The target is a putative methyltransferase from a viral metagenome.

Target sequence: MNLDNLPWIHLKDKDAAYQVVKFLPDNPVILEAGCCAAEDTLRFKKIWPESTVYAFEPNPDLYEIAKKNIGDTKGIYLYPYALSDKEEKRTFYMSKFMPGASSFFEDNSKNVEVPQSVLDSLRLTREEYIPSYLDESITVQCLTIDNWRKKNNIGQIDYFWLDAEGAEVLILKGTNETLEKVRVISIEFSFVEFRKGWVQFDELYEFLTTHGFFIHAIWQAHENWCGNAIFLNREII

Starting binder sequence: SEKEKIRKEAADEIDPLFLQVVRPNRKPFKLTLEERKKAFDKMVEKFDELVENAEDTEEDKILLKSYGSGVDFAKEFLENMEK

The predicted pose of the binder on its target:
């Protein structure tokens, strides 16, 4: 199975970060939920050398890779915790096949009908395309952004990057006080329930628009499968 | 200003209409293509109100670009629903 078109591997799109430069200071405070191997984390430091990046990755294998990739780069703070709506220990499904697609939510990929355009681009028949995450479960420690921000005396979050494989609304519910301090949110979303009960785009959109954000840009990766959005805090205009 | 009020009200109406266009079908939401197209037509009407009442400011240019991106996305979404 070739998953090249799934978001986590192919969302190193410099255009999303470049689109928000004009809304951010030269030294932004960046919060990254789900940093994977820190590819985007390091890209942020290239775009904003004076940035401070707080990156969270609960998958211990990816955390160690990210730690190695970050090395001695200044202004990056890496955390081995999941973000959620409350502080707890929680089951986390580590994908053996696609570590970046690890999630709080159980595999539902066999019940997903993939768009024909994806099959065509992969040169696969529908029968050959059988997505499976091959999960193994672990227990991870969850934090809320509100509690973490308070404990660390962090005032402002200029840029919030959300890529948490279905946990985005849970994370946002744990960010309720902090959202007033956030200027820009970039989010990877799905229209498709690849994992049981994970958040869909409509829940994300409804949450953010009722909390003072509006869409600045939105685009698809594949026909009605997944995409990216940039939200602005109304106070920025 | 009266134009600013009109723009704000139109934008507030666009947000739920956009959601109706792109919301996944699952309980309690079951929308036909026709219902989605109807919501899209209303969305375009409200976007036209934003355009008609926009002023030549940087803030209004951002607002039009932002909601225009939403209109473009909603149109693409509907086109993709038609195989």
């Amino acid at each position: 199975m070739n998953l090249d078109n799934l978001p986590w591997i192919h969302l190193k799109d410099k255009d999303a970060a470049y689109q928000v430069v004009k809304f951010l200071p030269d030294n932004p405070v960046i919060l990254e939920a789900g940093c994977c191997a820190a590819e985007d984390t390091l890209r942020f430091k290239k775009i904003w050398p004076e940035s401070t990046v707080y990156a969270f990755e609960p998958n211990p294998d990816l955390y160690e890779i990210a730690k190695k990739n970050i090395g001695d780069t200044k202004g990056i703070y890496l955390y081995p915790y999941a973000l959620s709506d409350k502080e707890e220990k929680r089951t986390f499904y580590m994908s053996k096949f696609m570590p970046g697609a690890s999630s709080f939510f159980e595999d539902n990929s066999k019940n997903v009908e993939v768009p024909q355009s994806v099959l065509d681009s992969l040169r696969l028949t529908r029968e050959e395309y059988i997505p499976s995450y091959l999960d193994e479960s672990i227990t991870v420690q969850c934090l809320t952004i509100d509690n973490w921000r308070k404990k660390n005396n962090i005032g402002q979050i200029d840029y919030f990057w959300l890529d948490a494989e279905g946990a985005e609304v849970l994370i946002l519910k744990g960010t309720n006080e902090t959202l007033e301090k956030v200027r820009v949110i970039s989010i990877e979303f799905s229209f498709v329930e690849f994992r049981k009960g994970w958040v869909q785009f409509d829940e994300l959109y409804e949450f953010l628009t009722t909390h003072g954000f509006f869409i600045h840009a939105i685009w698809q990766a594949h026909e009605n499968w997944c995409g990216n959005a940039i939200f602005l805090n109304r106070e920025i205009i | 200003s009266e134009k600013e009020k009109i723009r704000k009200e139109a934008a507030d109406e666009i947000d739920p209409l956009f959601l109706q266009v792109v919301r996944p079908n699952r309980k309690p939401f079951k929308l036909t293509l026709e219902e989605r197209k109807k919501a899209f037509d209303k969305m375009v009407e409200k976007f036209d109100e934003l355009v008609e009442n926009a002023e030549d400011t940087e803030e209004d240019k951002i607002l039009l670009k932002s909601y225009g991106s939403g209109v473009d996305f909603a149109k693409e979404f509907l086109e993709n629903m038609e195989k």

All structures and binding effects described here are computed, and none has been checked by experiment.

The first candidate has valine in place of the binder's Leu19 and histidine in place of its Phe73, and it ranks far worse than the starting design, the initial baseline. Leu19, on helix 1, lies against the target's Asp202, Tyr205 and Glu206. Phe73, on helix 3, sits among the target's Phe189, Phe191, Ile218, Trp219 and Gln220. The candidate has no reliable pose. A smaller, polar ring plausibly suits that largely hydrophobic pocket poorly, but either change could be responsible.

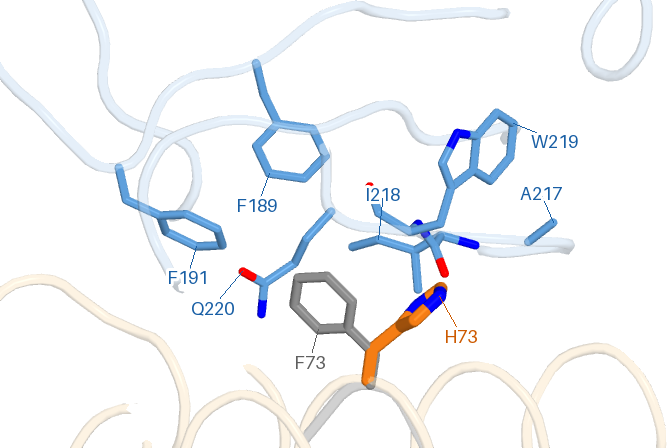
Histidine in place of Phe73, overlaid on the baseline pose near target Phe189, Phe191 and Trp219, with the old side chain gray, the new one orange and target residues blue. Throughout, dashed lines are the polar contacts of just the one model drawn; the description keeps to bonds found in a majority of the models.

With histidine in place of Leu19 and valine in place of Leu78, the binder ranks better, and both changes enter the baseline. His19 keeps leucine's contacts with the target's Asp202 and Tyr205 and adds a hydrogen bond to the Asp202 backbone. Binder position 78 makes no lasting target contact with either residue. Elsewhere, the binder's Ile62 and Leu63 reach target Ile237, while its Arg23 loses a salt bridge to Asp202. A polar ring seems suited to this partly acidic patch, although the two changes are not tested separately.

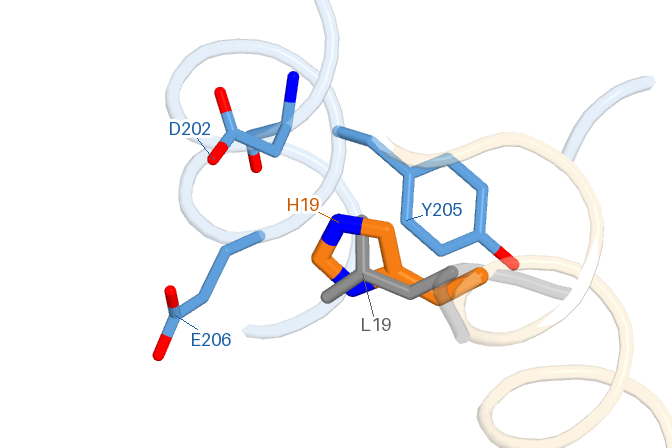
Histidine in place of Leu19, with target Asp202, Tyr205 and Glu206.

Tyrosine in place of Phe77, together with lysine in place of Asn80, underperforms badly in silico. Tyr77 still meets the target's Phe191 and Asn224, but the backbone hydrogen bond to Asn224 is gone. Lys80 only grazes Asn224, whereas Asn80 hydrogen-bonds to both it and target Gln220. This end of helix 3 appears to depend on closely matched polar contacts.

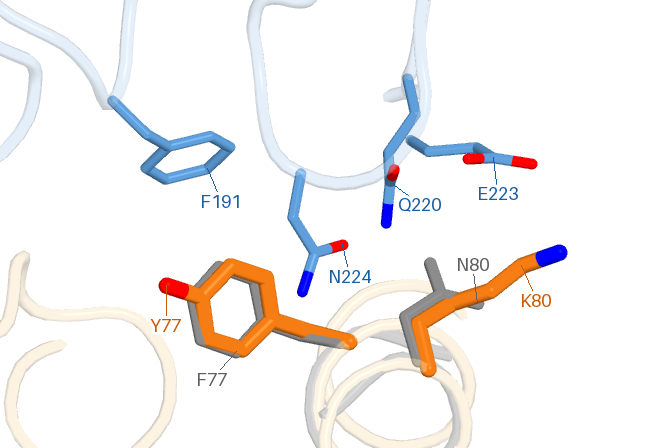
Tyrosine and lysine in place of Phe77 and Asn80, with target Phe191, Gln220, Glu223 and Asn224.

Tyrosine in place of Phe73, on its own, is predicted to bind far worse, leaving the binder without a dependable placement. The only addition is a hydroxyl, which suggests that the pocket around target Phe189, Phe191 and Trp219 lacks the room or the hydrogen-bonding partner for it.

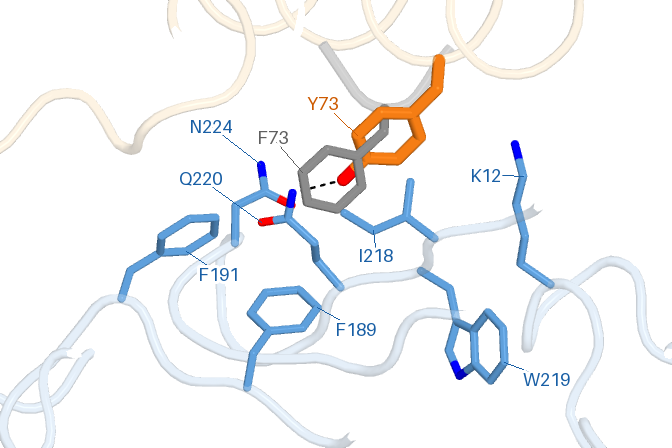
Tyrosine in place of Phe73, with target Phe189, Phe191, Ile218 and Trp219.

A candidate with methionine in place of Asp15 ranks far below the baseline, and its pose is uncertain. Asp15, on helix 1, forms a salt bridge with target Arg234 and a backbone hydrogen bond with target Tyr205. Neutral methionine cannot supply the charge pairing, a likely reason for the drop.

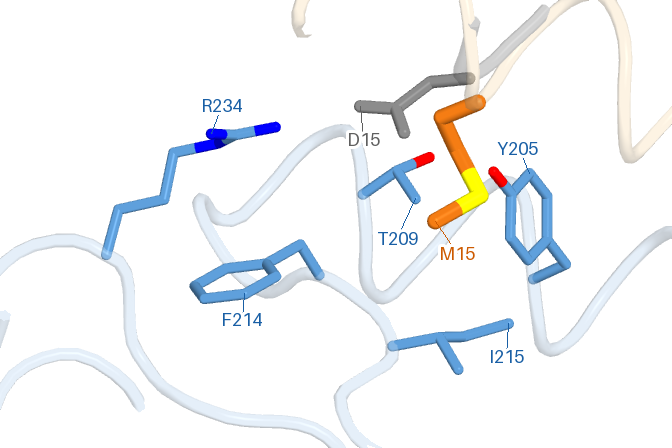
Methionine in place of Asp15, overlaid on the baseline pose near target Tyr205 and Arg234.

Tryptophan in place of Val22 ranks about level with the baseline and is not kept. Valine touches the target's Phe201, and the larger ring also reaches Phe191, Asp202 and Tyr205. However, the binder's Phe18 loses its own contact with Phe201, and other hydrogen bonds disappear, so gains and losses may cancel.

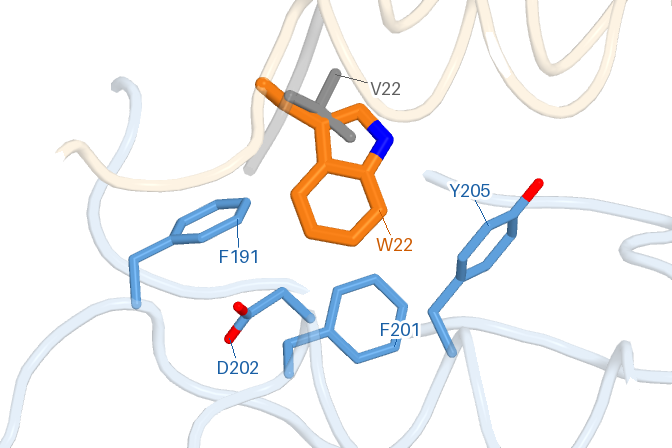
Tryptophan in place of Val22, with target Phe191, Phe201, Asp202 and Tyr205.

Leucine in place of Met81 makes little difference in silico, and the baseline stands. Both side chains merely brush target Asn224 from the end of helix 3, so this hydrophobic exchange has little to alter.

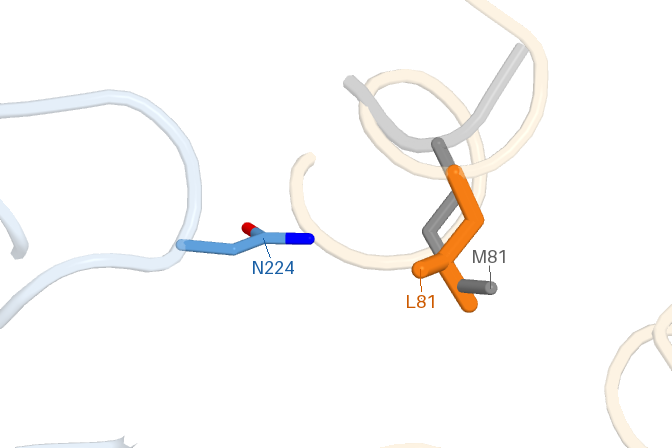
Leucine in place of Met81, with target Asn224.

With glycine in place of Pro24, predicted binding is much worse. The proline, in the loop after helix 1, rests against target Phe191 and Asp202, while glycine holds no persistent contact. The binder's Val22 and Arg23 pick up Phe191, but its Arg26 loses target Gln200. Proline probably provides both a packing surface and stiffness for the loop.

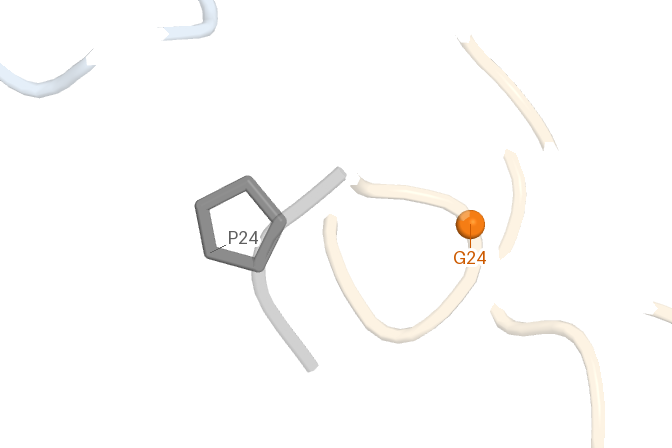
Glycine in place of Pro24, with the earlier binder overlaid on the new pose.

Threonine in place of Ser66 also falls on a contact site, this time in helix 3, and ranks far worse. It stays against the target's Phe214 and His216 but loses serine's hydrogen bond to His216. The salt bridge between binder Asp15 and target Arg234 goes too. The extra methyl group may prevent a close fit against this strand.

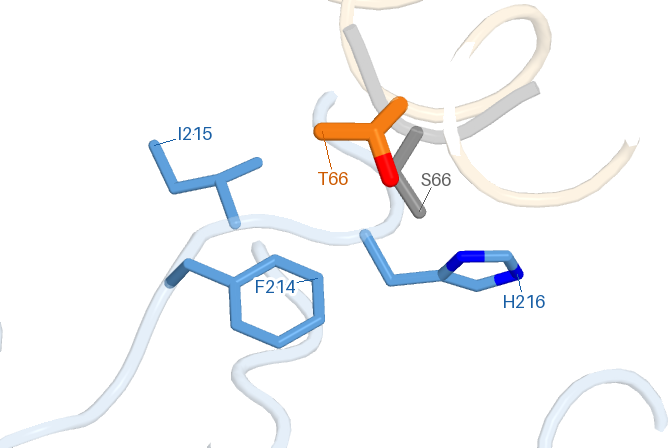
Threonine in place of Ser66, with target Phe214, Ile215 and His216.

Serine in place of Lys65 leaves the ranking essentially unchanged and is not adopted. This helix 3 position trades contact with target His216 for contact with target Trp8, so the long, charged side chain seems dispensable.

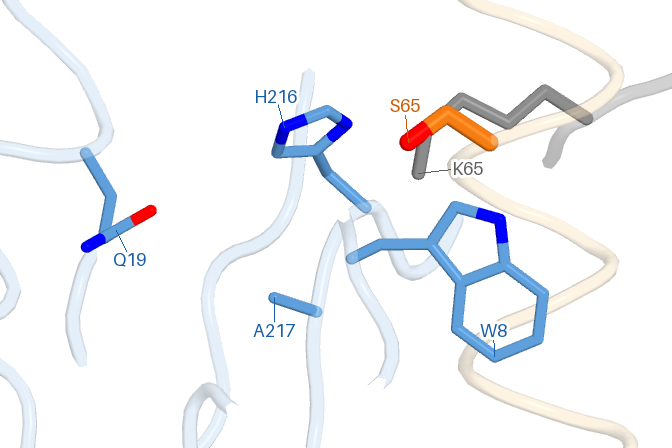
Serine in place of Lys65, with target Trp8 and His216.

Combining asparagine in place of Ser66 with leucine in place of Phe77 underperforms by a wide margin, with no trustworthy pose. Asparagine, like threonine, may be too bulky beside target His216, and leucine removes the aromatic ring that meets target Phe191. Their separate effects are unknown.

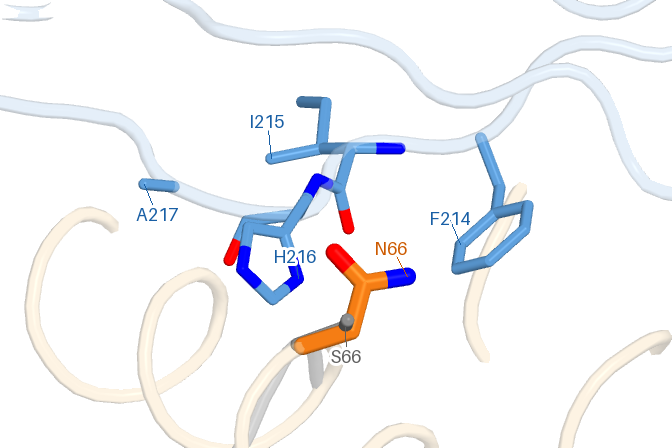
Asparagine in place of Ser66, overlaid on the baseline pose near target Phe214 and His216.

The candidate with lysine in place of Glu76 is predicted to bind about as well as the baseline, which is retained. Glutamate lies against target Gln220, whereas lysine only skims it and Asn224. Neither forms a salt bridge, which may explain why reversing the charge matters so little.

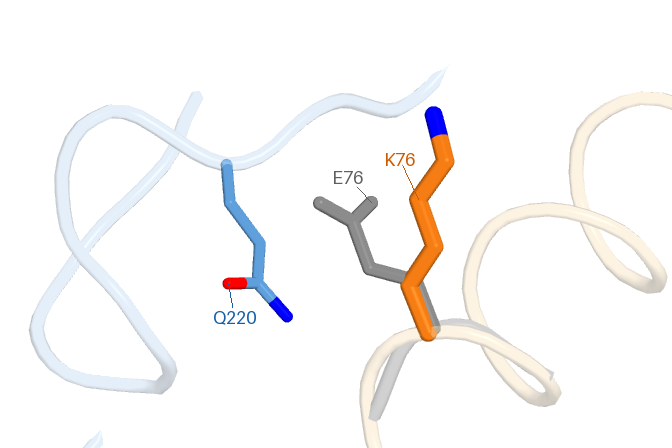
Lysine in place of Glu76, with target Gln220.

Glutamate in place of Asp15 outperforms the baseline in silico and is carried forward. It preserves the salt bridge to target Arg234 and the backbone hydrogen bond to Tyr205, while the binder's Val22 gains contact with target Phe191. Taken with the methionine result, this points to a need for negative charge. The longer side chain may let helix 1 settle more comfortably, though the contacts at position 15 do not themselves explain the gain.

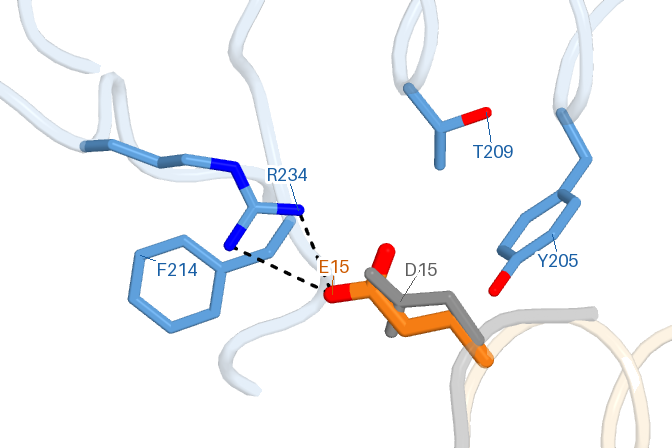
Glutamate in place of Asp15, with target Tyr205 and Arg234.

Lysine in place of Glu4, paired with alanine in place of Lys38, ranks much like the new baseline and is set aside. These positions, on helices 1 and 2, have no sustained contact with the target before or after the changes.

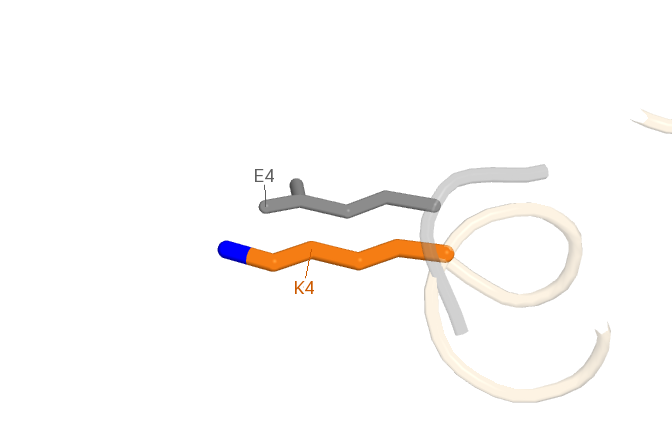
Lysine in place of Glu4, with no target residue near enough to draw.

Glutamate in place of Ser69 ranks far worse, and the model cannot place the binder with confidence. Ser69, on helix 3, hydrogen-bonds to the backbone of target Ile218. Glutamate is longer and cannot donate a hydrogen bond from its charged side chain, so it probably fits poorly so close to the strand.

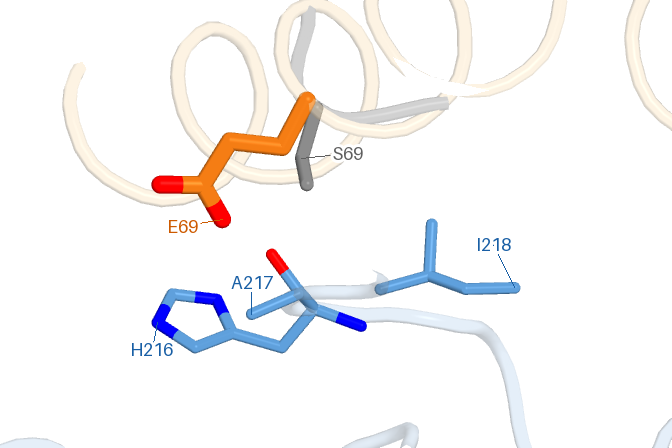
Glutamate in place of Ser69, overlaid on the baseline pose near target His216, Ala217 and Ile218.

When leucine in place of Met43 accompanies glutamate in place of Ser69, the candidate is predicted to bind far worse, again without a reliable pose. Met43, on helix 2, has no stable target contact in the baseline. The change at position 69 is enough on its own to cause such a drop, and leucine does not rescue it.

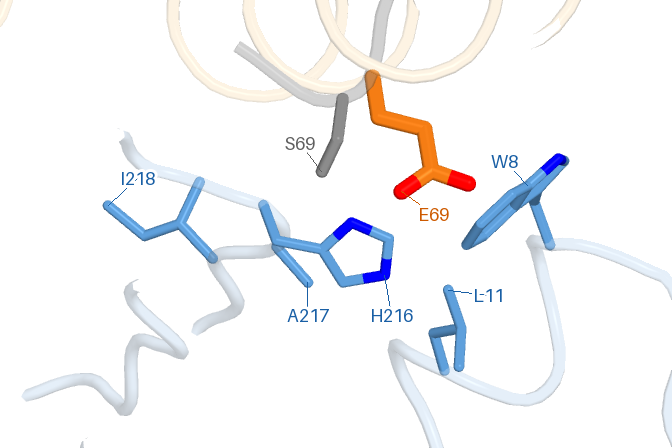
Glutamate in place of Ser69, with target Trp8, His216, Ala217 and Ile218.

Isoleucine in place of Phe73 with histidine in place of Phe77 underperforms severely and yields no credible placement. Both baseline phenyl rings contact target Phe191. A branched aliphatic side chain and a smaller polar ring presumably cannot reproduce that packing, though their individual costs cannot be separated.

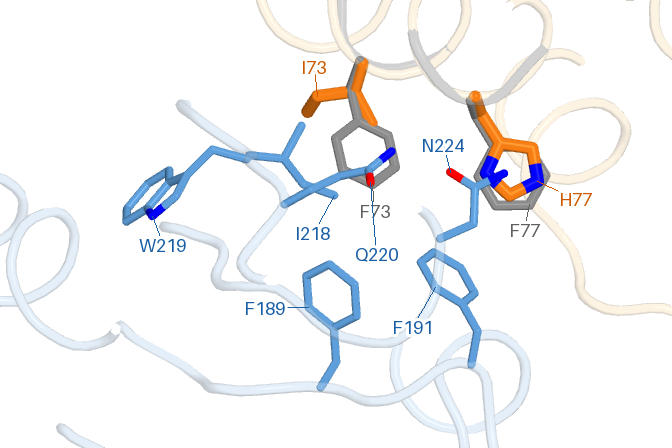
Isoleucine and histidine in place of Phe73 and Phe77, overlaid on the baseline pose near target Phe189, Phe191 and Asn224.

The best design overall has glutamate in place of Asp15, histidine in place of Leu19 and valine in place of Leu78. It ranks far better than the starting design, and its interface is predicted with confidence.

Final binder sequence: SEKEKIRKEAADEIEPLFHQVVRPNRKPFKLTLEERKKAFDKMVEKFDELVENAEDTEEDKILLKSYGSGVDFAKEFVENMEK

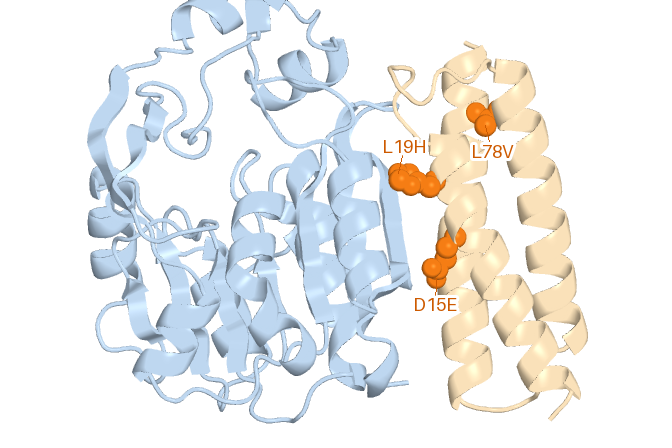
The final complex, with the target pale blue, the binder pale orange and side chains that differ from the start as orange spheres.

Against this target, the predictions favor a helix 3 that combines aromatic packing with small polar side chains. Binder Phe73 fills the pocket around target Phe189, Phe191 and Trp219, where even tyrosine is disfavored. Serines at binder positions 66 and 69 hydrogen-bond to target His216 and the Ile218 backbone, and every larger replacement tried there ranks far worse. Binder Phe77 and Asn80 are best kept beside target Asn224, although they were changed only in combinations.

On helix 1, the predictions favor an acid at position 15 facing target Arg234, preferably glutamate. They also favor histidine at 19 beside target Asp202, with the caveat that it arrives together with Val78. Binder Phe18, never varied, and Val22 cover target Phe201, and extra bulk at 22 brings no clear gain. The following loop does better with Pro24 than with glycine. Binder positions 4, 38, 65, 76 and 81 tolerate the changes tried. The changes to avoid are those that remove the charge at 15, loosen the loop, crowd the serines or disturb the phenylalanines of helix 3.